User: The target is an HNH endonuclease from Xanthomonadaceae, possibly just one domain of it: MSLDLALEISRDYKKQAFLRDEGRCRYCGLDFLHSLSAFWSYTADHIVAKSVGGRDILDNVVISCKACNEALCRAGHLLTFEDRLNYIASREADRTPIYQAWCDVLGRGG
The starting binder is this nanobody: DVQLQESGGGLVQAGGSLRLSCAASGSLLDMVKVGWWRQAPGKEREFVARIDSDGFRLLADSVKGRFTISIDSAENTLALQMNRLKPEDTAVYYCFALGYGTYWGQGTQVTVSS

Computed backbone of the complex, before any changes:
């Protein structure tokens, strides 16, 4: 069976989102093509959740890593991309110092 | 500590352009993320754009296609080129950097008149 990725993309708004978002988490920038493990961690995040009327359309979906998706789900009330982006950026500020410290400990450039 | 100082703000007509600069006392290229936030009167601060340590640029949807973010490594400055400005871009713009700490500039006012 041959894979026709172009045809699959034309039929699947989530794959269209992956292409639009350049294979990166739209919130934190995680590169899903850095490794196979990273690739398996991507998800499609509905900006307006389906439970409150969000639609399965390209304009309501961004590509997100599971960590960002879970954080946004726990926060609960963020119904715009900008509010969701601001929330994640705030969480990144809290976690960046310990990330940098671990890079130093393990001999990796930050 | 890293110290950040913005410049280049001002008053501009809708459709116009401005270039903001952020001078840093420590190496911007050594930061995990560097970028810009803004705060309009009566609103919460919102993300505008950033550059990650691997060079990936992330822009808010409201400015994508109009704003460009860059680092001048020789001058150790972060720039925000703002084109096709709209009244809703009116805000105080803050430079930020993330590393061993979170560092903010004092802000520069951008006002876009209709």
């Amino acid at each position: 069976m041959s894979l026709d990725l172009a045809l699959e993309i034309s039929r699947d708004y989530k794959k269209q989102a992956f292409l639009r978002d350049e294979g990166r988490c739209r919130y934190c920038g995680l590169d899903f093509l850095h490794s196979l493990s990273a690739f398996w961690s991507y998800t499609a995040d509905h900006i307006v959740a389906k439970s409150v009327g969000g639609r399965d359309i390209l304009d309501n979906v961004v590509i997100s890593c599971k960590a960002c998706n879970e954080a946004l789900c726990r926060a609960g009330h963020l119904l715009t991309f900008e509010d969701r982006l601001n929330y994640i950026a705030s969480r990144e500020a809290d976690r960046t110092p310990i990330y940098q410290a671990w890079c130093d400990v393990l001999g990796r450039g930050g | 500590d890293v110290q950040l100082q913005e410049s280049g703000g001002g008053l501009v007509q809708a459709g116009g352009s401005l270039r903001l600069s952020c001078a840093a006392s420590g190496s911007l290229l050594d930061m995990v993320k560097v970028g810009w936030w803004r705060q309009a009167p009566g609103k919460e601060r919102e993300f505008v754009a950033r550059i990650d340590s691997d060079g990936f640029r992330l822009l808010a949807d409201s400015v994508k296609g109009r704003f460009t973010i860059s680092i001048d490594s020789a001058e150790n400055t972060l720039a925000l080129q703002m084109n096709r400005l709209k009244p809703e871009d009116t805000a105080v713009y803050y430079c930020f950097a993330l590393g061993y700490g979170t560092y903010w500039g004092q802000g520069t006012q951008v006002t876009v008149s209709s």
Where do they meet?

Reply: Numbering each chain sequentially, the nanobody's CDR2 lies against a target loop spanning Arg24 to Gly29. Its framework, CDR1 and CDR3 cover a helical stretch from target Phe81 to Asp104. All structures and outcomes here come from computation, with no experiment behind them.

User: Is Leu98 to Phe, in the binder's CDR3, likely to make it stickier?

Reply: Yes, likely stickier. Leucine rests on target Ala93 and Thr96, and the ring also reaches Glu92, so it probably covers the helix better. Binder Trp37, Phe47 and Thr102 gain packing too, though Arg50 loses a hydrogen bond. This becomes the working design.

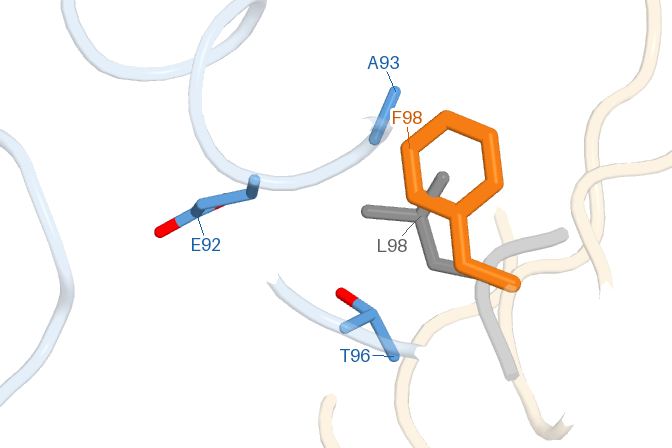
Leu98 to Phe by target Glu92, Ala93 and Thr96, with the old side chain gray, the new orange and the target blue. The close-ups each come from a single predicted structure, whose polar contacts are dashed; the text follows the consensus of the predictions, so the two can differ.

User: How do Phe56 to Tyr, Phe98 to Ser and Gly101 to Ala together alter the interaction?

Reply: It is predicted to diminish. In CDR2, Tyr56 keeps the contacts with target Arg24 and Gly29, but little Ser98 retains only Thr96, and binder Thr102 loses its packing. Thinner coverage of the helix may be why. The working design stays.

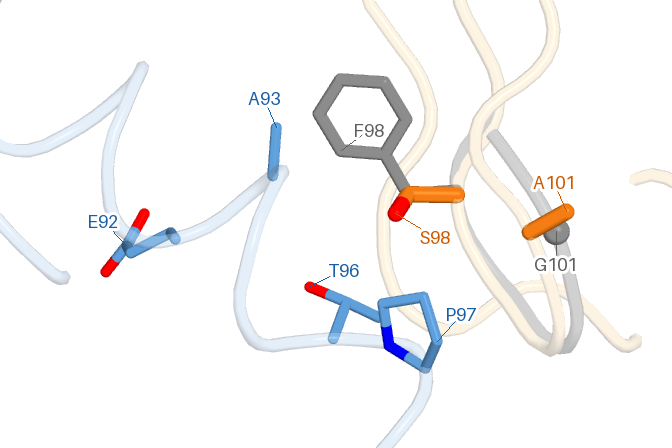
Phe98 to Ser and Gly101 to Ala by target Glu92, Ala93, Thr96 and Pro97.

User: Is binding preserved, improved or reduced by Gly99 to Ser in CDR3?

Reply: Reduced, in the prediction, so the swap is dropped. Both residues only graze target Thr96, Pro97 and Gln100. Any cost seems indirect, as binder Phe98 leaves target Glu92 and binder Trp37 leaves target Ser90.

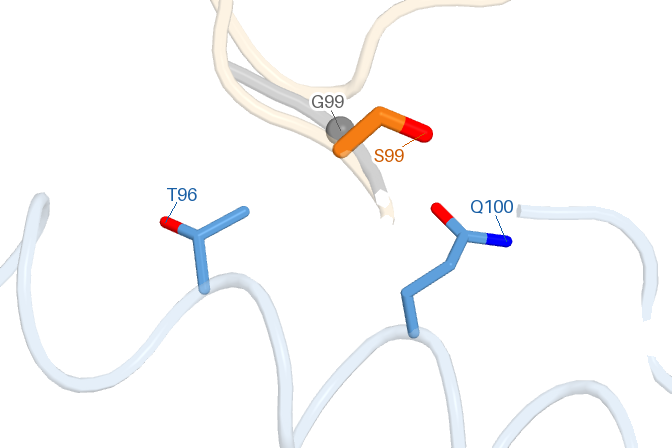
Gly99 to Ser near target Thr96 and Gln100.

User: Suppose CDR3 takes Tyr100 to Phe and Thr102 to Lys. What happens to binding?

Reply: It would probably weaken. Lys102 trades packing on target Pro97 for a salt bridge with Asp94. Phe100 gains a backbone hydrogen bond to target Gln100 but, lacking a hydroxyl, loses the bond to Asp104. Binder Trp37 and Phe98 also shed contacts. Neither swap is isolated, and neither is kept.

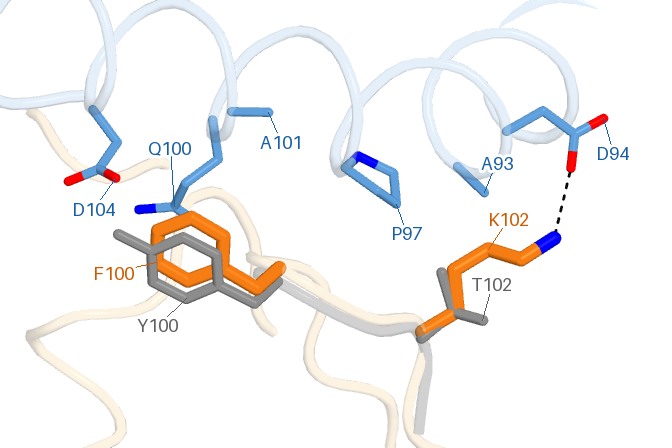
Tyr100 to Phe and Thr102 to Lys by target Ala93, Asp94, Gln100 and Asp104.

User: Are Val32 to Tyr, Asp52 to Trp and Phe56 to Glu likely to make it stickier?

Reply: No, likely far less sticky, and they are discarded. No reliable complex emerges. Previously, CDR1's Val32 sits against target Thr96 and Tyr99, CDR2's Asp52 brushes Cys28, and Phe56 covers Arg24 and Gly29. Adding two bulky rings while removing another could spoil the fit several ways.

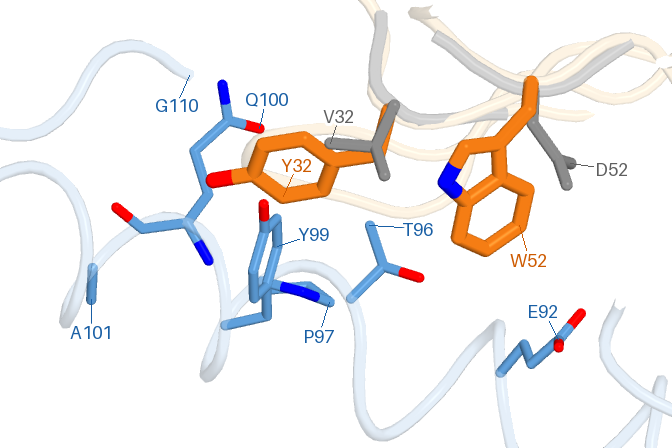
Val32 to Tyr and Asp52 to Trp, laid onto the earlier pose, with target Glu92, Thr96 and Tyr99.

User: How do Met31 to Phe, Lys33 to Arg and Arg57 to Lys alter the interaction?

Reply: It is expected to diminish, so the working design stands. Positions 31 and 57 make no lasting contact either way. In CDR1, Lys33 leans on target Glu92, whereas arginine forms a salt bridge there and bonds to the Cys28 backbone. These contacts don't explain the decline.

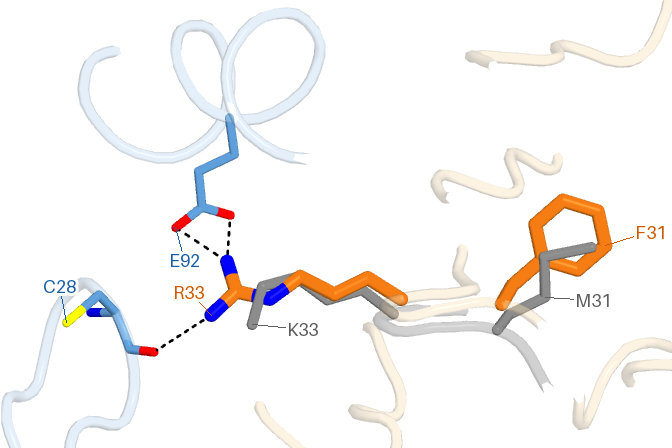
Lys33 to Arg and Met31 to Phe, with target Cys28 and Glu92.

User: Is binding preserved, improved or reduced by Leu58 to Tyr, Phe98 to Ala and Thr102 to Leu?

Reply: Greatly reduced, by prediction, and none is kept. CDR2's Leu58 only skims target Arg26, Tyr27 and Leu85, while Phe98 and Thr102 cover the helix around Ala93. Losing the ring is a plausible cause, but the new placement is too uncertain to tell.

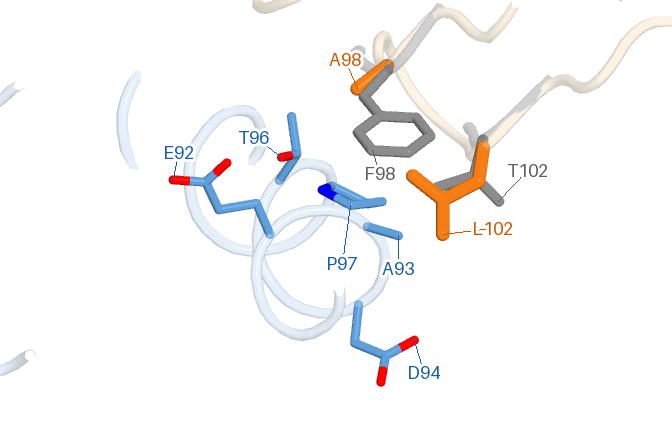
Phe98 to Ala and Thr102 to Leu, laid onto the earlier pose, by target Glu92, Ala93, Thr96 and Pro97.

User: Suppose Leu58 to Glu, Tyr100 to Asn and Thr102 to Ile are introduced. What then?

Reply: Binding would probably weaken sharply, with no dependable pose, so they are set aside. The trial removes the tyrosine ring lying on target Gln100 and Asp104, puts a charge near Leu85 and takes away a hydroxyl beside Ala93. Any of these could contribute.

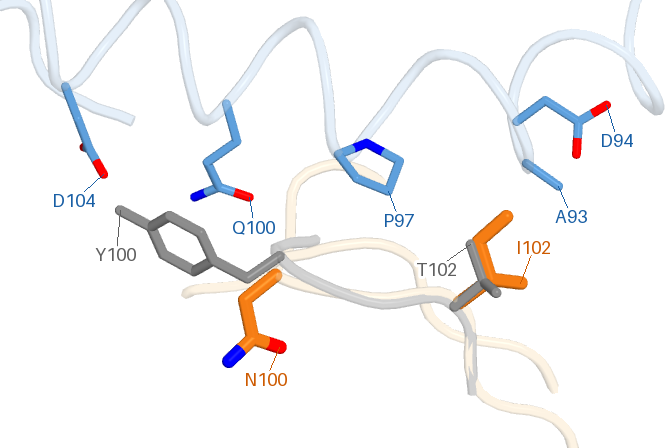
Tyr100 to Asn and Thr102 to Ile, laid onto the earlier pose, by target Ala93, Pro97, Gln100 and Asp104.

User: Are Met31 to Phe and Phe98 to Val likely to make it stickier?

Reply: No, likely much less sticky. The complex is no longer placed with confidence, and both are dropped. Met31 has no stable target contact, so suspicion falls on valine, which may be too short to span target Glu92, Ala93 and Thr96.

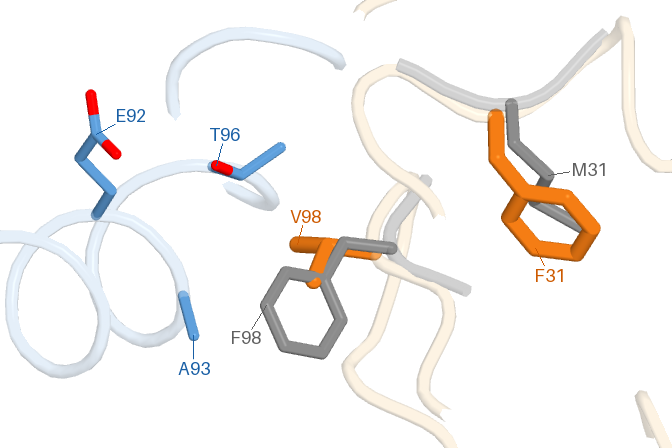
Phe98 to Val and Met31 to Phe, with target Glu92, Ala93 and Thr96.

User: How does Val32 to Asn alter the interaction?

Reply: It is predicted to stay about the same. Asparagine keeps target Thr96, gives up Tyr99 and hydrogen bonds to the Gly110 backbone, as binder Ser53 now does too. Polar bonds seem to offset the lost packing. The working design keeps valine.

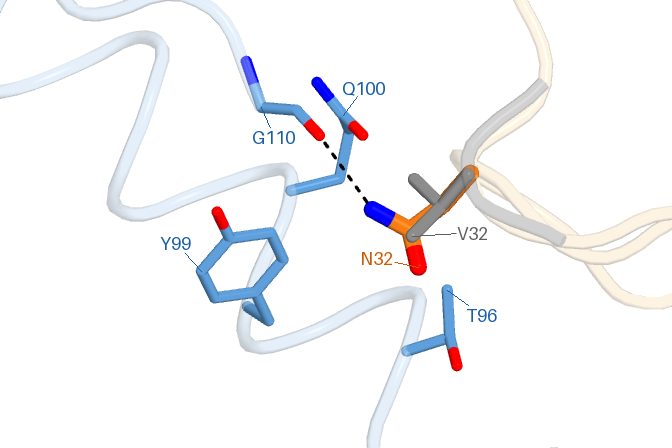
Val32 to Asn among target Thr96, Tyr99, Gln100 and Gly110.

User: Is binding preserved, improved or reduced by Leu59 to Ile and Phe98 to Met?

Reply: Reduced, as modelled, so neither carries forward. CDR2's position 59 loses its backbone hydrogen bond to target Arg26, and Met98 holds Ala93 and Thr96 but misses Glu92. Binder Trp37, Phe47 and Asp61 also lose packing, suggesting a looser fit overall.

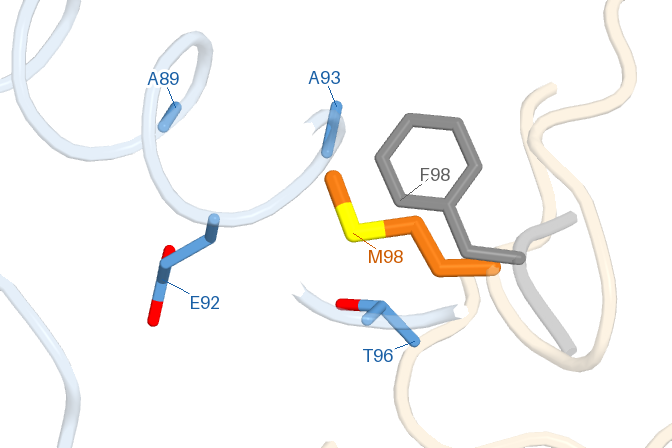
Phe98 to Met by target Ala89, Glu92, Ala93 and Thr96.

User: Suppose Asp30 to Glu and Gly101 to Leu go in. What happens?

Reply: Binding would probably weaken, and both are left out. CDR1's position 30 stays clear of the target, and Leu101 loses glycine's light touch on target Pro97. Binder Thr102 exchanges its packing on target Ala93 and Pro97 for a hydrogen bond to the Ala93 backbone, hinting that CDR3 shifts.

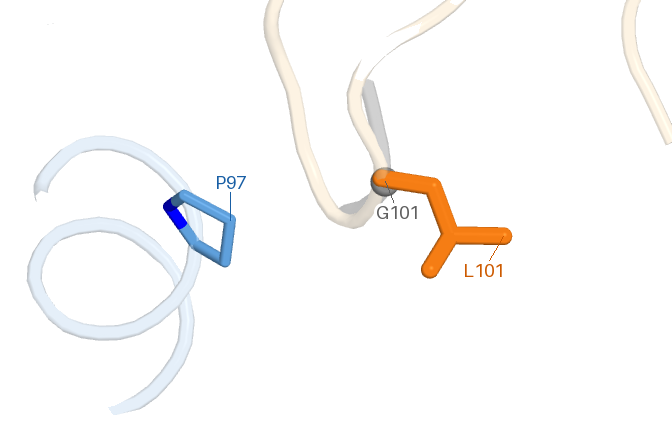
Gly101 to Leu near target Pro97.

User: Is Lys33 to Asn likely to make it stickier?

Reply: No, likely far less sticky. This swap alone leaves no trustworthy pose, so lysine stays. Its long, positive side chain lies against target Glu92, and short, neutral asparagine probably supplies neither the reach nor the attraction.

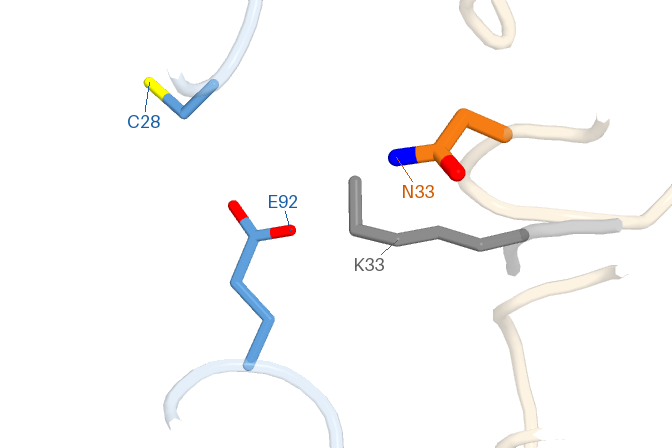
Lys33 to Asn near target Cys28 and Glu92.

User: How does Gly101 to Ala alone alter the interaction?

Reply: It is predicted to diminish, so glycine stays. Alanine still grazes target Pro97, but binder Thr102 again trades its packing for a hydrogen bond. Binder Arg50 gains target Cys28, while Trp37 loses target Ser90. The loop may need glycine's backbone freedom.

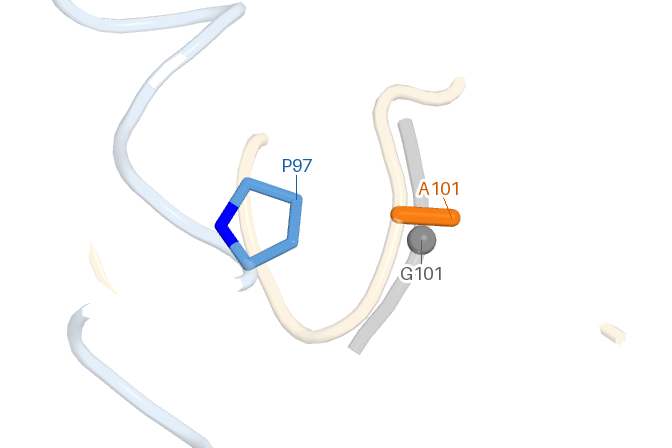
Gly101 to Ala beside target Pro97.

User: Is binding preserved, improved or reduced by Leu58 to Tyr and Gly101 to Val?

Reply: Predicted binding is sharply reduced, with no settled pose, and both are rejected. Valine fits the pattern of side chains faring poorly at 101, though tyrosine might also crowd target Arg26, Tyr27 and Leu85, which leucine only skims.

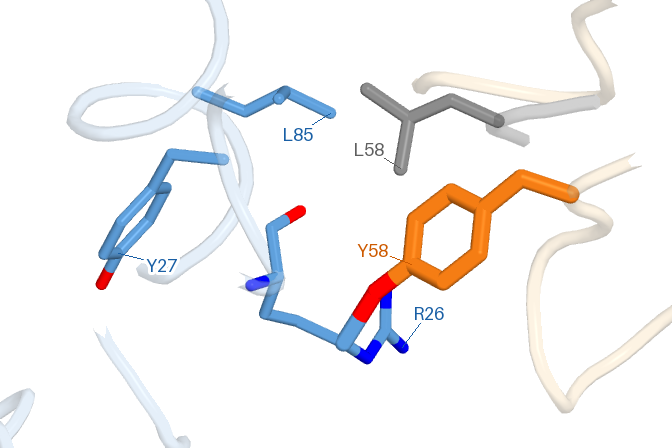
Leu58 to Tyr near target Arg26, Tyr27 and Leu85.

User: Suppose Val32 to Asn, Phe98 to Tyr and Gly99 to Ser are combined. What happens?

Reply: Binding would likely improve, and all three enter the working design. Each keeps its predecessor's contacts, with Asn32 on target Thr96 and Tyr99, and Tyr98 on Glu92, Ala93 and Thr96. Binder Thr102 loses target Pro97. The contacts don't explain the gain. Alone, Asn32 is neutral and Ser99 unfavorable, so either the tyrosine or the combination may be responsible.

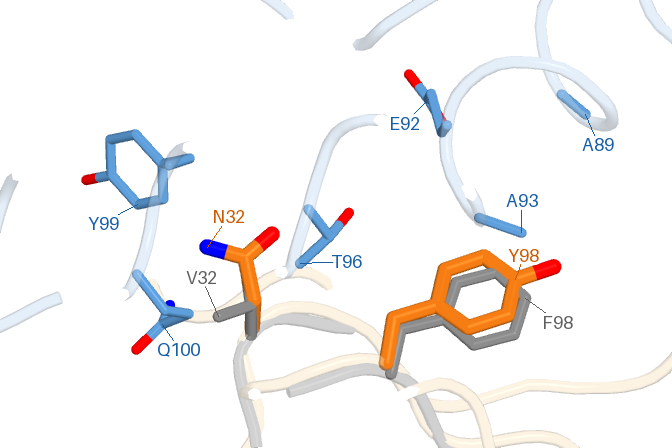
Phe98 to Tyr and Val32 to Asn by target Glu92, Ala93, Thr96 and Tyr99.

User: Are Asp52 to Asn and Thr102 to Lys likely to make it stickier?

Reply: Yes, likely stickier, and both are kept. Asp52 merely brushes target Cys28, whereas asparagine, whose amide can donate a hydrogen bond, bonds to its backbone. Lys102 keeps target Ala93 and adds a salt bridge with Asp94. Binder Leu58 settles on Cys28, while Tyr98 leaves Glu92. The same bridge appears in the weaker trial with Phe100, so it doesn't guarantee a gain.

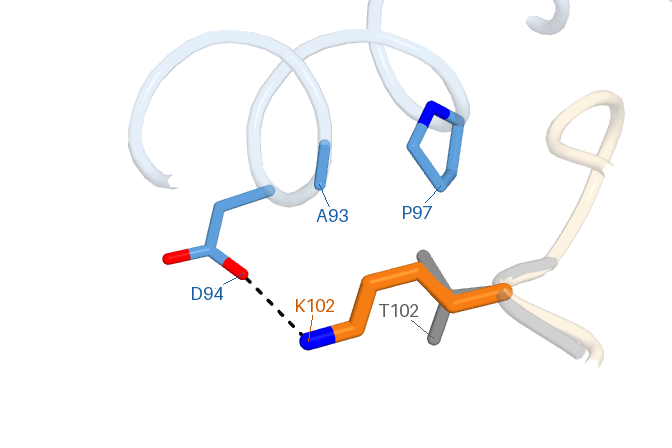
Thr102 to Lys by target Ala93, Asp94 and Pro97.

User: How do Asp54 to Gly and Leu59 to Tyr, both in CDR2, alter the interaction?

Reply: It is expected to diminish, so neither is adopted. Glycine forfeits the salt bridge with target Arg24, and Tyr59 loses the backbone bond to Arg26, only grazing Leu85. Binder Asn52 lets go of target Cys28 as well. These losses apparently outweigh moving binder Lys64 away from the like-charged Arg26.

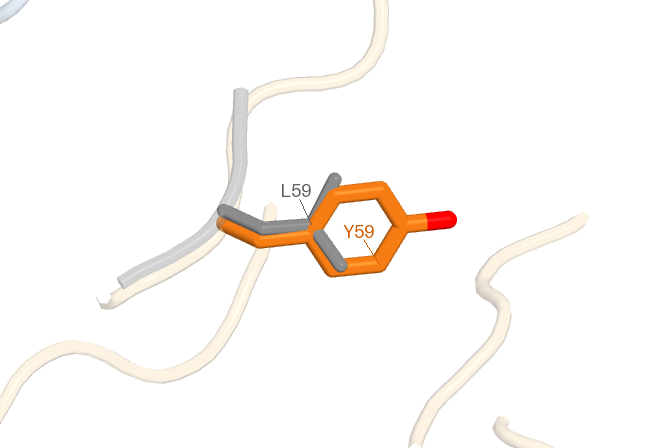
Leu59 to Tyr, with no target residue near enough to draw.

User: Which design is best overall?

Reply: The one carrying Asn32, Asn52, Tyr98, Ser99 and Lys102: DVQLQESGGGLVQAGGSLRLSCAASGSLLDMNKVGWWRQAPGKEREFVARINSDGFRLLADSVKGRFTISIDSAENTLALQMNRLKPEDTAVYYCFAYSYGKYWGQGTQVTVSS
It is predicted to bind far better than the start, with moderate confidence in the interface.

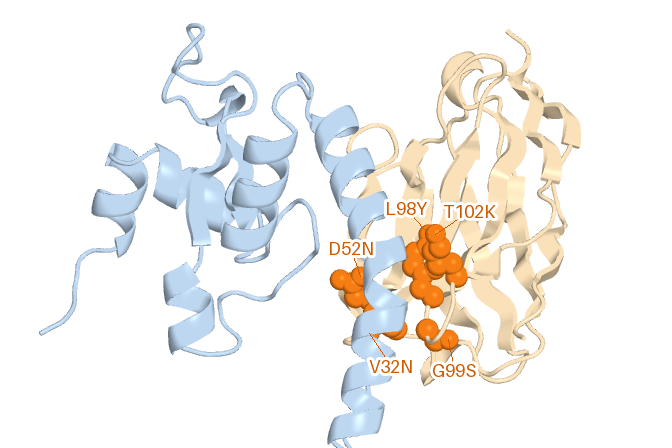
The whole final complex, target pale blue and binder pale orange, with side chains that differ from the start as orange spheres.

User: What does this target want from a binder?

Reply: Along the helix, the predictions favor an aromatic ring at binder position 98, over target Ala93 and Thr96, and Tyr100 against target Gln100 and Asp104. They favor Lys33 at target Glu92, glycine at 101 and, alongside Asn52, Lys102 facing target Asp94. Position 32 accepts valine or asparagine.

At the target loop, the best design uses Asp54 and Asp61 to pair with target Arg24 and Arg26, Arg50 and Asn52 to bond to the Cys28 backbone, and Phe56, Leu58 and Leu59 for packing and a backbone bond. Framework Trp37 and Phe47 cover the target from Leu85 to Ser90, though no trial varies them.

The predictions argue against a short, neutral residue at 33 or a side chain at 101. On the less direct evidence of combined swaps, they also disfavor small residues at 98 and replacing Asp54, Leu58, Leu59 or Tyr100.